The target is a DUF6968 domain-containing protein from Sphingomonadaceae.

Target sequence: MAGTGALPFVERVFEFDGGTLPVRFHTPVLQPGGEFRCYYCIEWPHGAKWKHACGLDGLQALILAMRSVHTLLIAHDLYSAGLLTWCDSADLDLPPAWPPYEPPSSD

Starting minibinder: SWQDALKLYVEDFIANPEYLLTISKNPLLLRILVAQFLFNQVVLQYGEEGKGKGVTDEEFDAEVEKIEAEVDRITAEIMAVAEPLIRQ

The predicted pose of the binder on its target:
């Protein structure tokens, strides 16, 4: 389990391949080095994957975690196949993947 | 490649003195932004499925660790350009 004492405080459930894909964010936690970490979990059907983002404060850590999730989801093959959506839309309603430097379909 | 993208990222930082001034006053912020940039590049280049065929989760994680080792080097490189601006 990521982050001792951290509990998930927000989640979004995406539509994925005819089922669901829960994504949960945990309360950002101050680390000994002075940075905040926001752990998050993507519950892929083949196994849950835990990652984190860091920030100067809890808000930045959370925003960057959402951006990382956005990048991870749009990079998935099923996203480009139209099988990863939210509210039946390819617009996942997450902060923009940072930085937005790659052209859309030319990759 | 992420190496090519990294070169452009450093050039963009150097070309924007307002960025250099802001982050040079807070090296932790620079490290955070570099780490986030490199993470995104690994995802775009190696993505778990459909990109970089034959890449397992373990290989993806290993590549992320290599890139995190580069974070300190890139941070130092950008700070070396930024330090003259701080002394103004």
């Amino acid at each position: 389990m990521a982050g001792t004492g951290a509990l998930p405080f927000v989640e979004r459930v995406f539509e994925f391949d005819g089922g669901t894909l829960p994504v949960r964010f945990h309360t950002p936690v101050l680390q000994p080095g002075g940075e905040f970490r926001c752990y998050y979990c993507i519950e892929w059907p083949h196994g849950a994957k835990w990652k984190h983002a860091c920030g100067l404060d809890g808000l930045q850590a959370l925003i960057l975690a959402m951006r990382s999730v956005h990048t991870l989801l749009i990079a998935h093959d099923l996203y480009s196949a139209g099988l990863l959506t939210w509210c039946d839309s390819a617009d996942l309603d997450l902060p923009p993947a940072w930085p937005p430097y790659e052209p859309p379909s030319s990759d | 490649s992420w190496q090519d993208a990294l070169k452009l990222y450093v050039e963009d930082f150097i070309a924007n003195p307002e960025y250099l001034l802001t982050i040079s006053k807070n090296p932790l912020l620079l490290r955070i932004l570099v780490a986030q940039f490199l993470f995104n590049q690994v995802v775009l280049q190696y993505g778990e499925e459909g990109k970089g065929k034959g890449v397992t989760d373990e290989e993806f994680d290993a590549e992320v660790e290599k890139i995190e080792a580069e974070v300190d080097r890139i941070t130092a490189e950008i700070m070396a350009v930024a330090e003259p601006l701080i002394r103004q």

Every structure and binding effect described here is computed, not measured.

Mutant N40E+A62E, modelled against the target, shows a gain in affinity over the starting design. In the binder's third helix, N40 hydrogen-bonds to the target's T71 and to the backbone of W98. Glutamate keeps the backbone bond, trades the T71 bond for packing, and forms a salt bridge with the target's R67. Binder L44 also comes to rest against target I74. Position 62 makes no lasting contact in either form, so pairing with the arginine is the likelier source of the gain. This mutant becomes the reference, the design on which further replacements are made and against which they are judged.

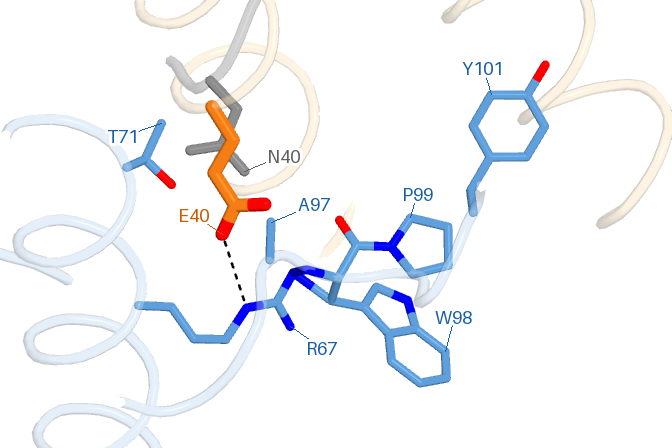
N40E beside the target's R67, T71, A97 and W98, with the old side chain in gray, the new one in orange and target residues in blue. Throughout, dashed lines are the polar contacts of just the one model drawn; the text follows the consensus of the predictions, so the two can differ.

Computationally, the binder carrying Y9F+I32H binds far less favorably than the reference. In the reference, Y9 only grazes the target's W98, while I32 lies against its C54, G55 and L56. The mutant cannot be placed reliably, so its contacts are unknown. A polar ring may be a poor substitute for isoleucine on that largely nonpolar patch, though Y9F could also contribute.

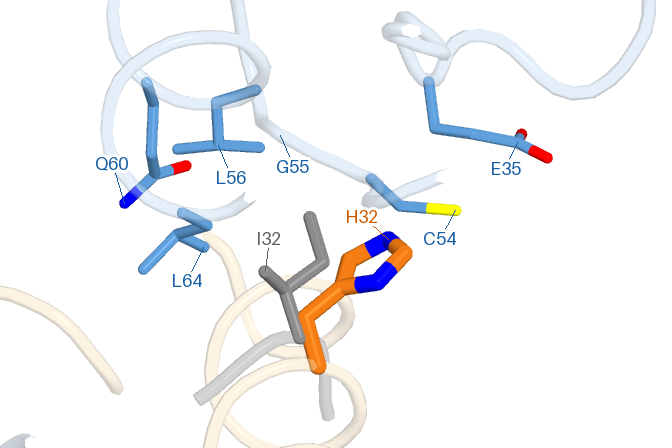
I32H, laid onto the earlier design's pose, near the target's C54, G55 and L56.

F37M+K51N, when placed in the reference, leaves predicted binding about where it was. Methionine at 37 settles against the target's W98, which phenylalanine only brushed, while the binder's loop residue 51 loses a faint contact with target D77. Elsewhere, binder K53 meets target A75 and binder L44 leaves target I74. These small exchanges may cancel, and neither replacement is kept.

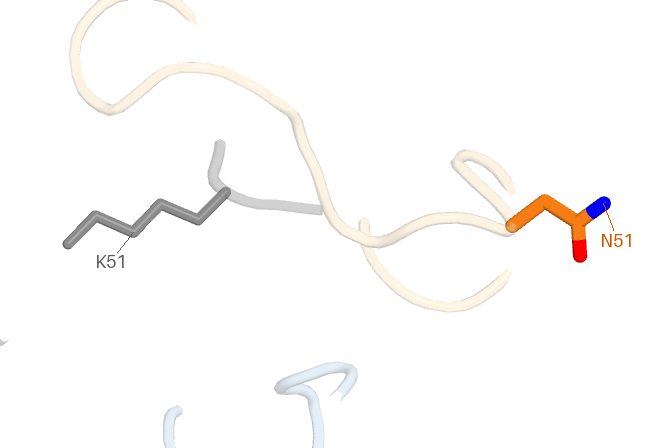
K51N, with the old binder laid onto the new pose and no target residue near enough to be drawn.

For mutant L8V+V43S, the prediction is essentially no change in affinity. Shortening L8 in the binder's first helix removes its contact with the target's Y101. V43 sits against target T71 and L72, which the smaller, polar serine hardly reaches. The contacts do not explain why thinner packing costs so little, and the reference stays.

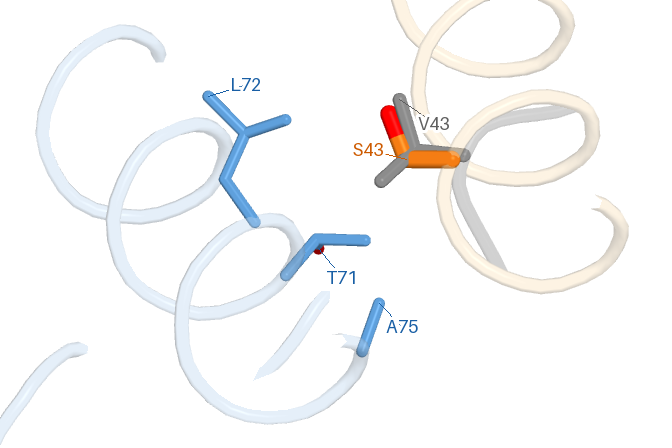
V43S facing the target's T71, L72 and A75.

The binder carrying E40K+K53I is computed to bind less favorably than the reference. No trustworthy pose emerges for it. In the reference, binder K53 has no lasting contact, whereas E40 pairs with the target's R67. Lysine would put a positive charge beside that arginine, a plausible reason for the loss, although the two replacements are not separated.

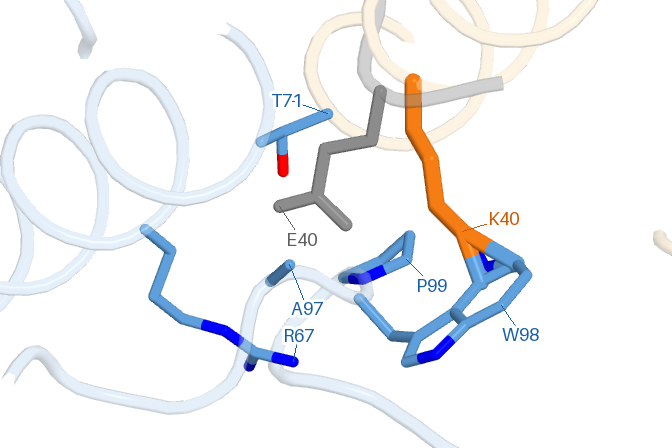
E40K with the target's R67, T71, A97 and W98.

Placed in the reference, E18N+E48L shifts predicted binding favorably. Position 18, in the binder's second helix, stays clear of the target, and leucine at 48 gives up the contact glutamate made with target W44. A salt bridge appears elsewhere, between binder D61 and target K49. Since neither new side chain holds on to the target, any benefit is presumably indirect. Both replacements go forward in the new reference.

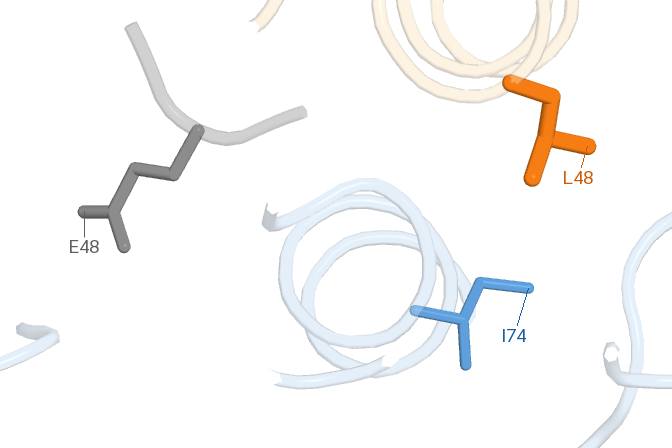
E48L near the target's I74, with the old binder laid onto the new pose.

Mutant I32T+K53Y shows a large loss in modelled affinity. Threonine branches like isoleucine but is shorter and polar, and it only skims the target's C54, G55 and L56, along with Q60 and L64. Binder F39 also loses its contact with target K51. Position 53 stays off the target as lysine or tyrosine, so underfilling the space at 32 is the more likely cause.

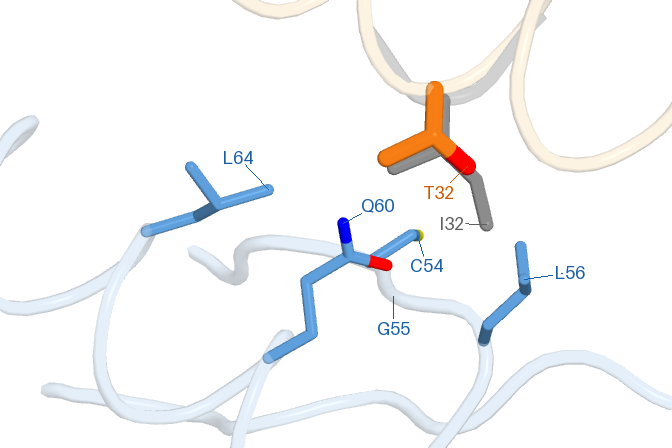
I32T among the target's C54, G55, L56, Q60 and L64.

Computationally, the binder carrying A5Q+G50Q binds far more favorably than the reference. Q5 makes no lasting contact and Q50 only brushes the target's D77, but the whole binder shifts its pose. Its Y19 now meets target Y101, its L33 meets W98, and its R31 forms a salt bridge with E35. In exchange, binder Y9, N26 and F39 let go of target W98, L56 and K51, respectively.

Replacing a flexible glycine may steady the third helix, and the new seating may fit better, but neither replacement can be credited alone. This mutant becomes the reference.

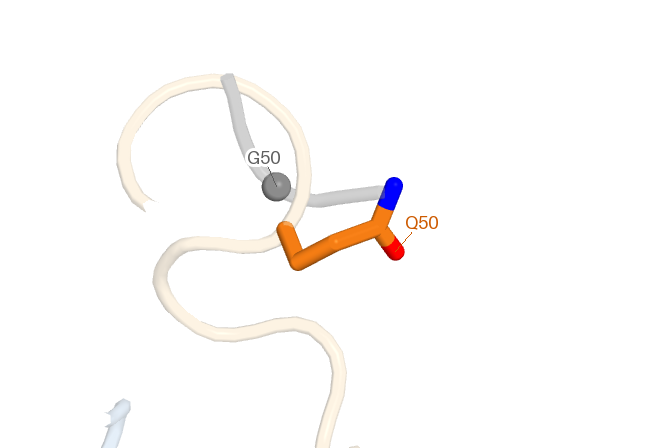
G50Q, with no target residue close enough to be shown.

Adding D12K+E40H to the reference moves predicted binding in an unfavorable direction. K12 keeps the contact with the target's P103 and adds a salt bridge to E102, while binder Y9 and F13 also reach that stretch. H40 hydrogen-bonds to target T71 and the backbone of A97, but it only leans against R67, without a salt bridge. The hydrogen bonds from binder positions 40 and 41 to the W98 backbone both disappear, as does the contact of binder D57 with target H46. The losses around position 40 seem to outweigh the additions.

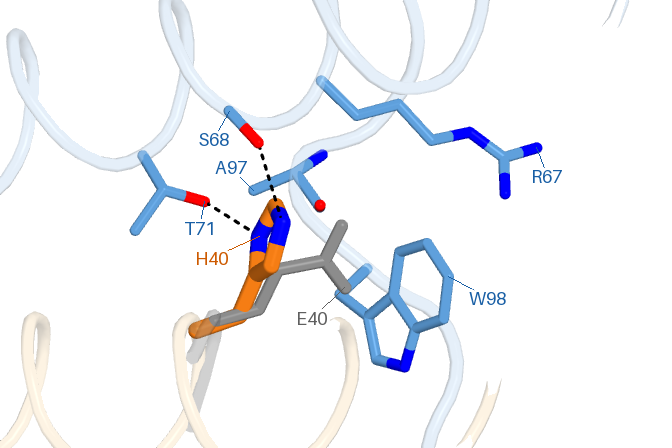
E40H surrounded by the target's R67, S68, T71, A97 and W98.

Mutant L29N+L48E, modelled against the target, shows no real change in affinity. Asparagine at 29 preserves leucine's contact with the target's L56 and adds a hydrogen bond to Q60, perhaps making up for the smaller nonpolar surface. Position 48 returns to glutamate and is off the target in both forms. The reference is unchanged.

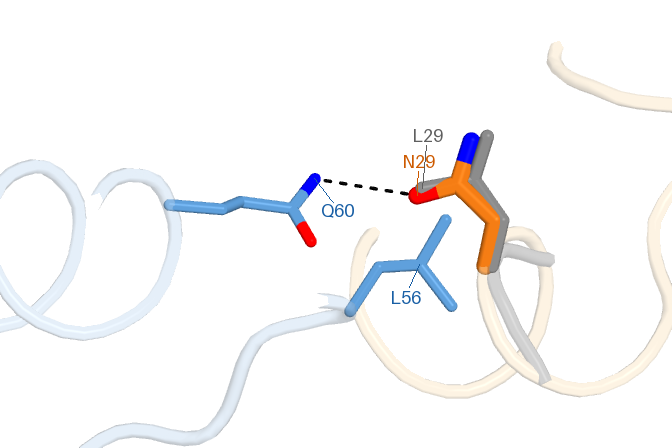
L29N next to the target's L56 and Q60.

The binder carrying K25E+L48E is predicted to bind comparably to the reference. Neither position engages the target before or after, though binder L33 slips off target W98. Added negative charge seems tolerated at these sites, and a second neutral result with L48E suggests that this leucine matters little in the present pose. Neither replacement is kept.

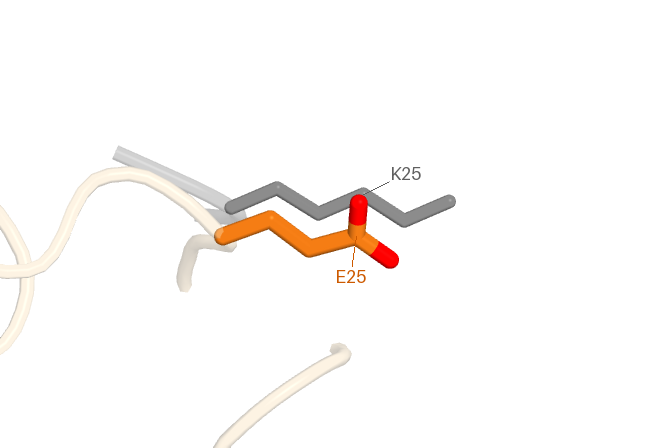
K25E, with no target residue within drawing distance.

P27I+L29N, introduced into the reference, leaves computed binding much as it was. Position 27, at the start of the binder's third helix, stays away from the target. N29 again touches target L56 and hydrogen-bonds to Q60. Similar results with two different partners suggest that position 29 accepts a polar side chain without profiting from it, and the reference stands.

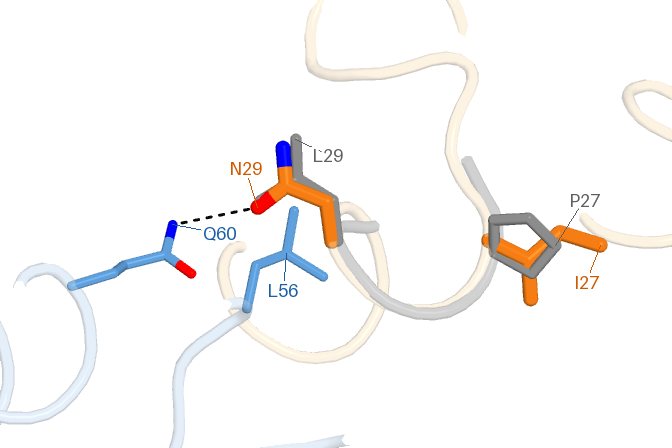
P27I and L29N, with the target's L56 and Q60.

Mutant S24P+K25E shows a predicted loss in affinity. Both positions lie in the binder loop leading into the third helix, and neither has a lasting target contact, so the contacts offer no explanation. K25E was tolerated alongside L48E, which casts suspicion on the proline. Its rigid ring and lack of a backbone amide hydrogen may distort the loop.

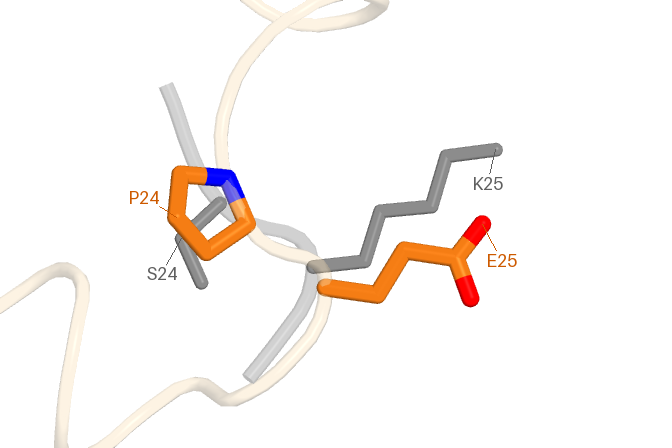
S24P and K25E, with no target residue close enough to be drawn.

Computationally, the binder carrying I32F+K51L compares unfavorably with the reference. Phenylalanine still covers the target's C54, G55 and L56, and extends to E35. However, E35 loses both its contact with binder L28 and its salt bridge with binder R31, as though the ring crowds them out. In the binder's loop, L51 only grazes target S80, where lysine made firmer contact. Binder D57 gains a contact with target F16, evidently too little to compensate.

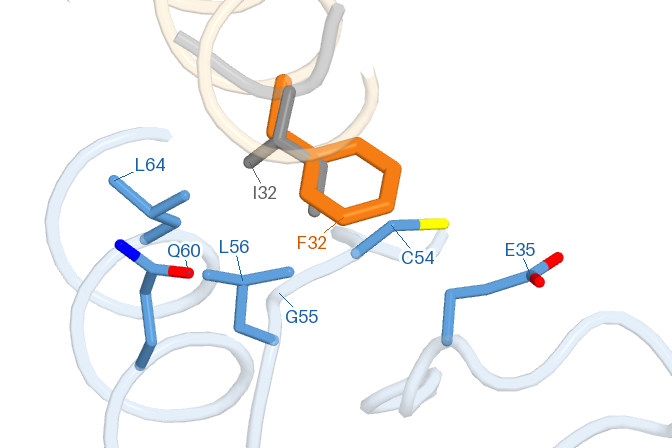
I32F beside the target's E35, C54, G55 and L56.

With F37M+E65A in the reference, predicted binding stays about level. Methionine lies against the target's W98 and Y101 just as phenylalanine does, so a large nonpolar side chain appears sufficient at 37. Alanine removes the salt bridge between E65, in the binder's fourth helix, and target K49, apparently at little cost. The reference is retained.

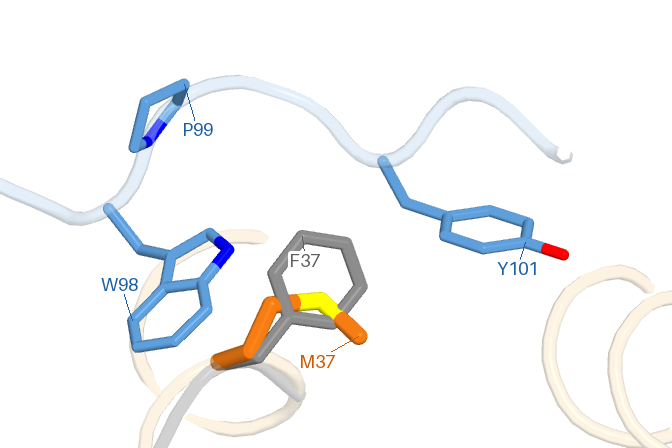
F37M with the target's W98, P99 and Y101.

Mutant I32Q+E68Q, modelled against the target, loses affinity. Glutamine at 32 still touches the target's C54 and G55, but exchanges packing against L56 for a hydrogen bond to its backbone. Neutralizing binder E68 removes a salt bridge with target K51. Either could matter, though every departure from I32 has come with a predicted loss, suggesting that this site needs both the shape and the nonpolar character of isoleucine.

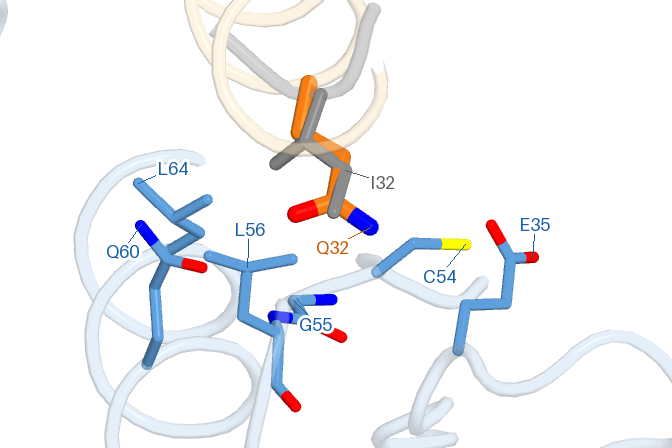
I32Q near the target's C54, G55, L56 and Q60.

The best design overall carries A5Q+E18N+N40E+E48L+G50Q+A62E. It is predicted to bind far better than the starting design, with a confidently modelled interface.

Final minibinder: SWQDQLKLYVEDFIANPNYLLTISKNPLLLRILVAQFLFEQVVLQYGLEQKGKGVTDEEFDEEVEKIEAEVDRITAEIMAVAEPLIRQ

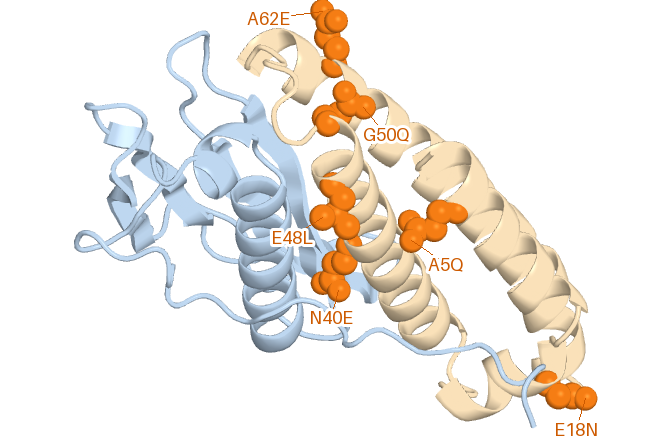
The whole final complex, with the target in pale blue, the binder in pale orange and side chains that differ from the start as orange spheres.

The predictions favor a binder whose third helix carries the interface, with two preferences standing out, both inferred from paired replacements. Position 32 calls for a medium-sized aliphatic side chain, here isoleucine, against the target's C54, G55 and L56. Position 40 calls for a glutamate that pairs with target R67 and hydrogen-bonds to the W98 backbone.

Around these, the favored design uses binder Q36 to hydrogen-bond to target S68 and the L64 backbone, Q41 to bond to the W98 backbone, and R31 to pair with target E35. Binder Y19, L33 and F37 cover the target's W98 and Y101, while binder F39, V43, F60 and V64 gather around target L72. Acidic residues on the fourth helix face the target's K49 and K51, although E65 seems dispensable. Binder positions 29, 37 and 43 tolerate some variation, and the glutamines at 5 and 50 are worth keeping together for the pose that accompanies them.

The predictions argue against polar or aromatic side chains at binder position 32, lysine or histidine at 40 and, more tentatively, proline at 24.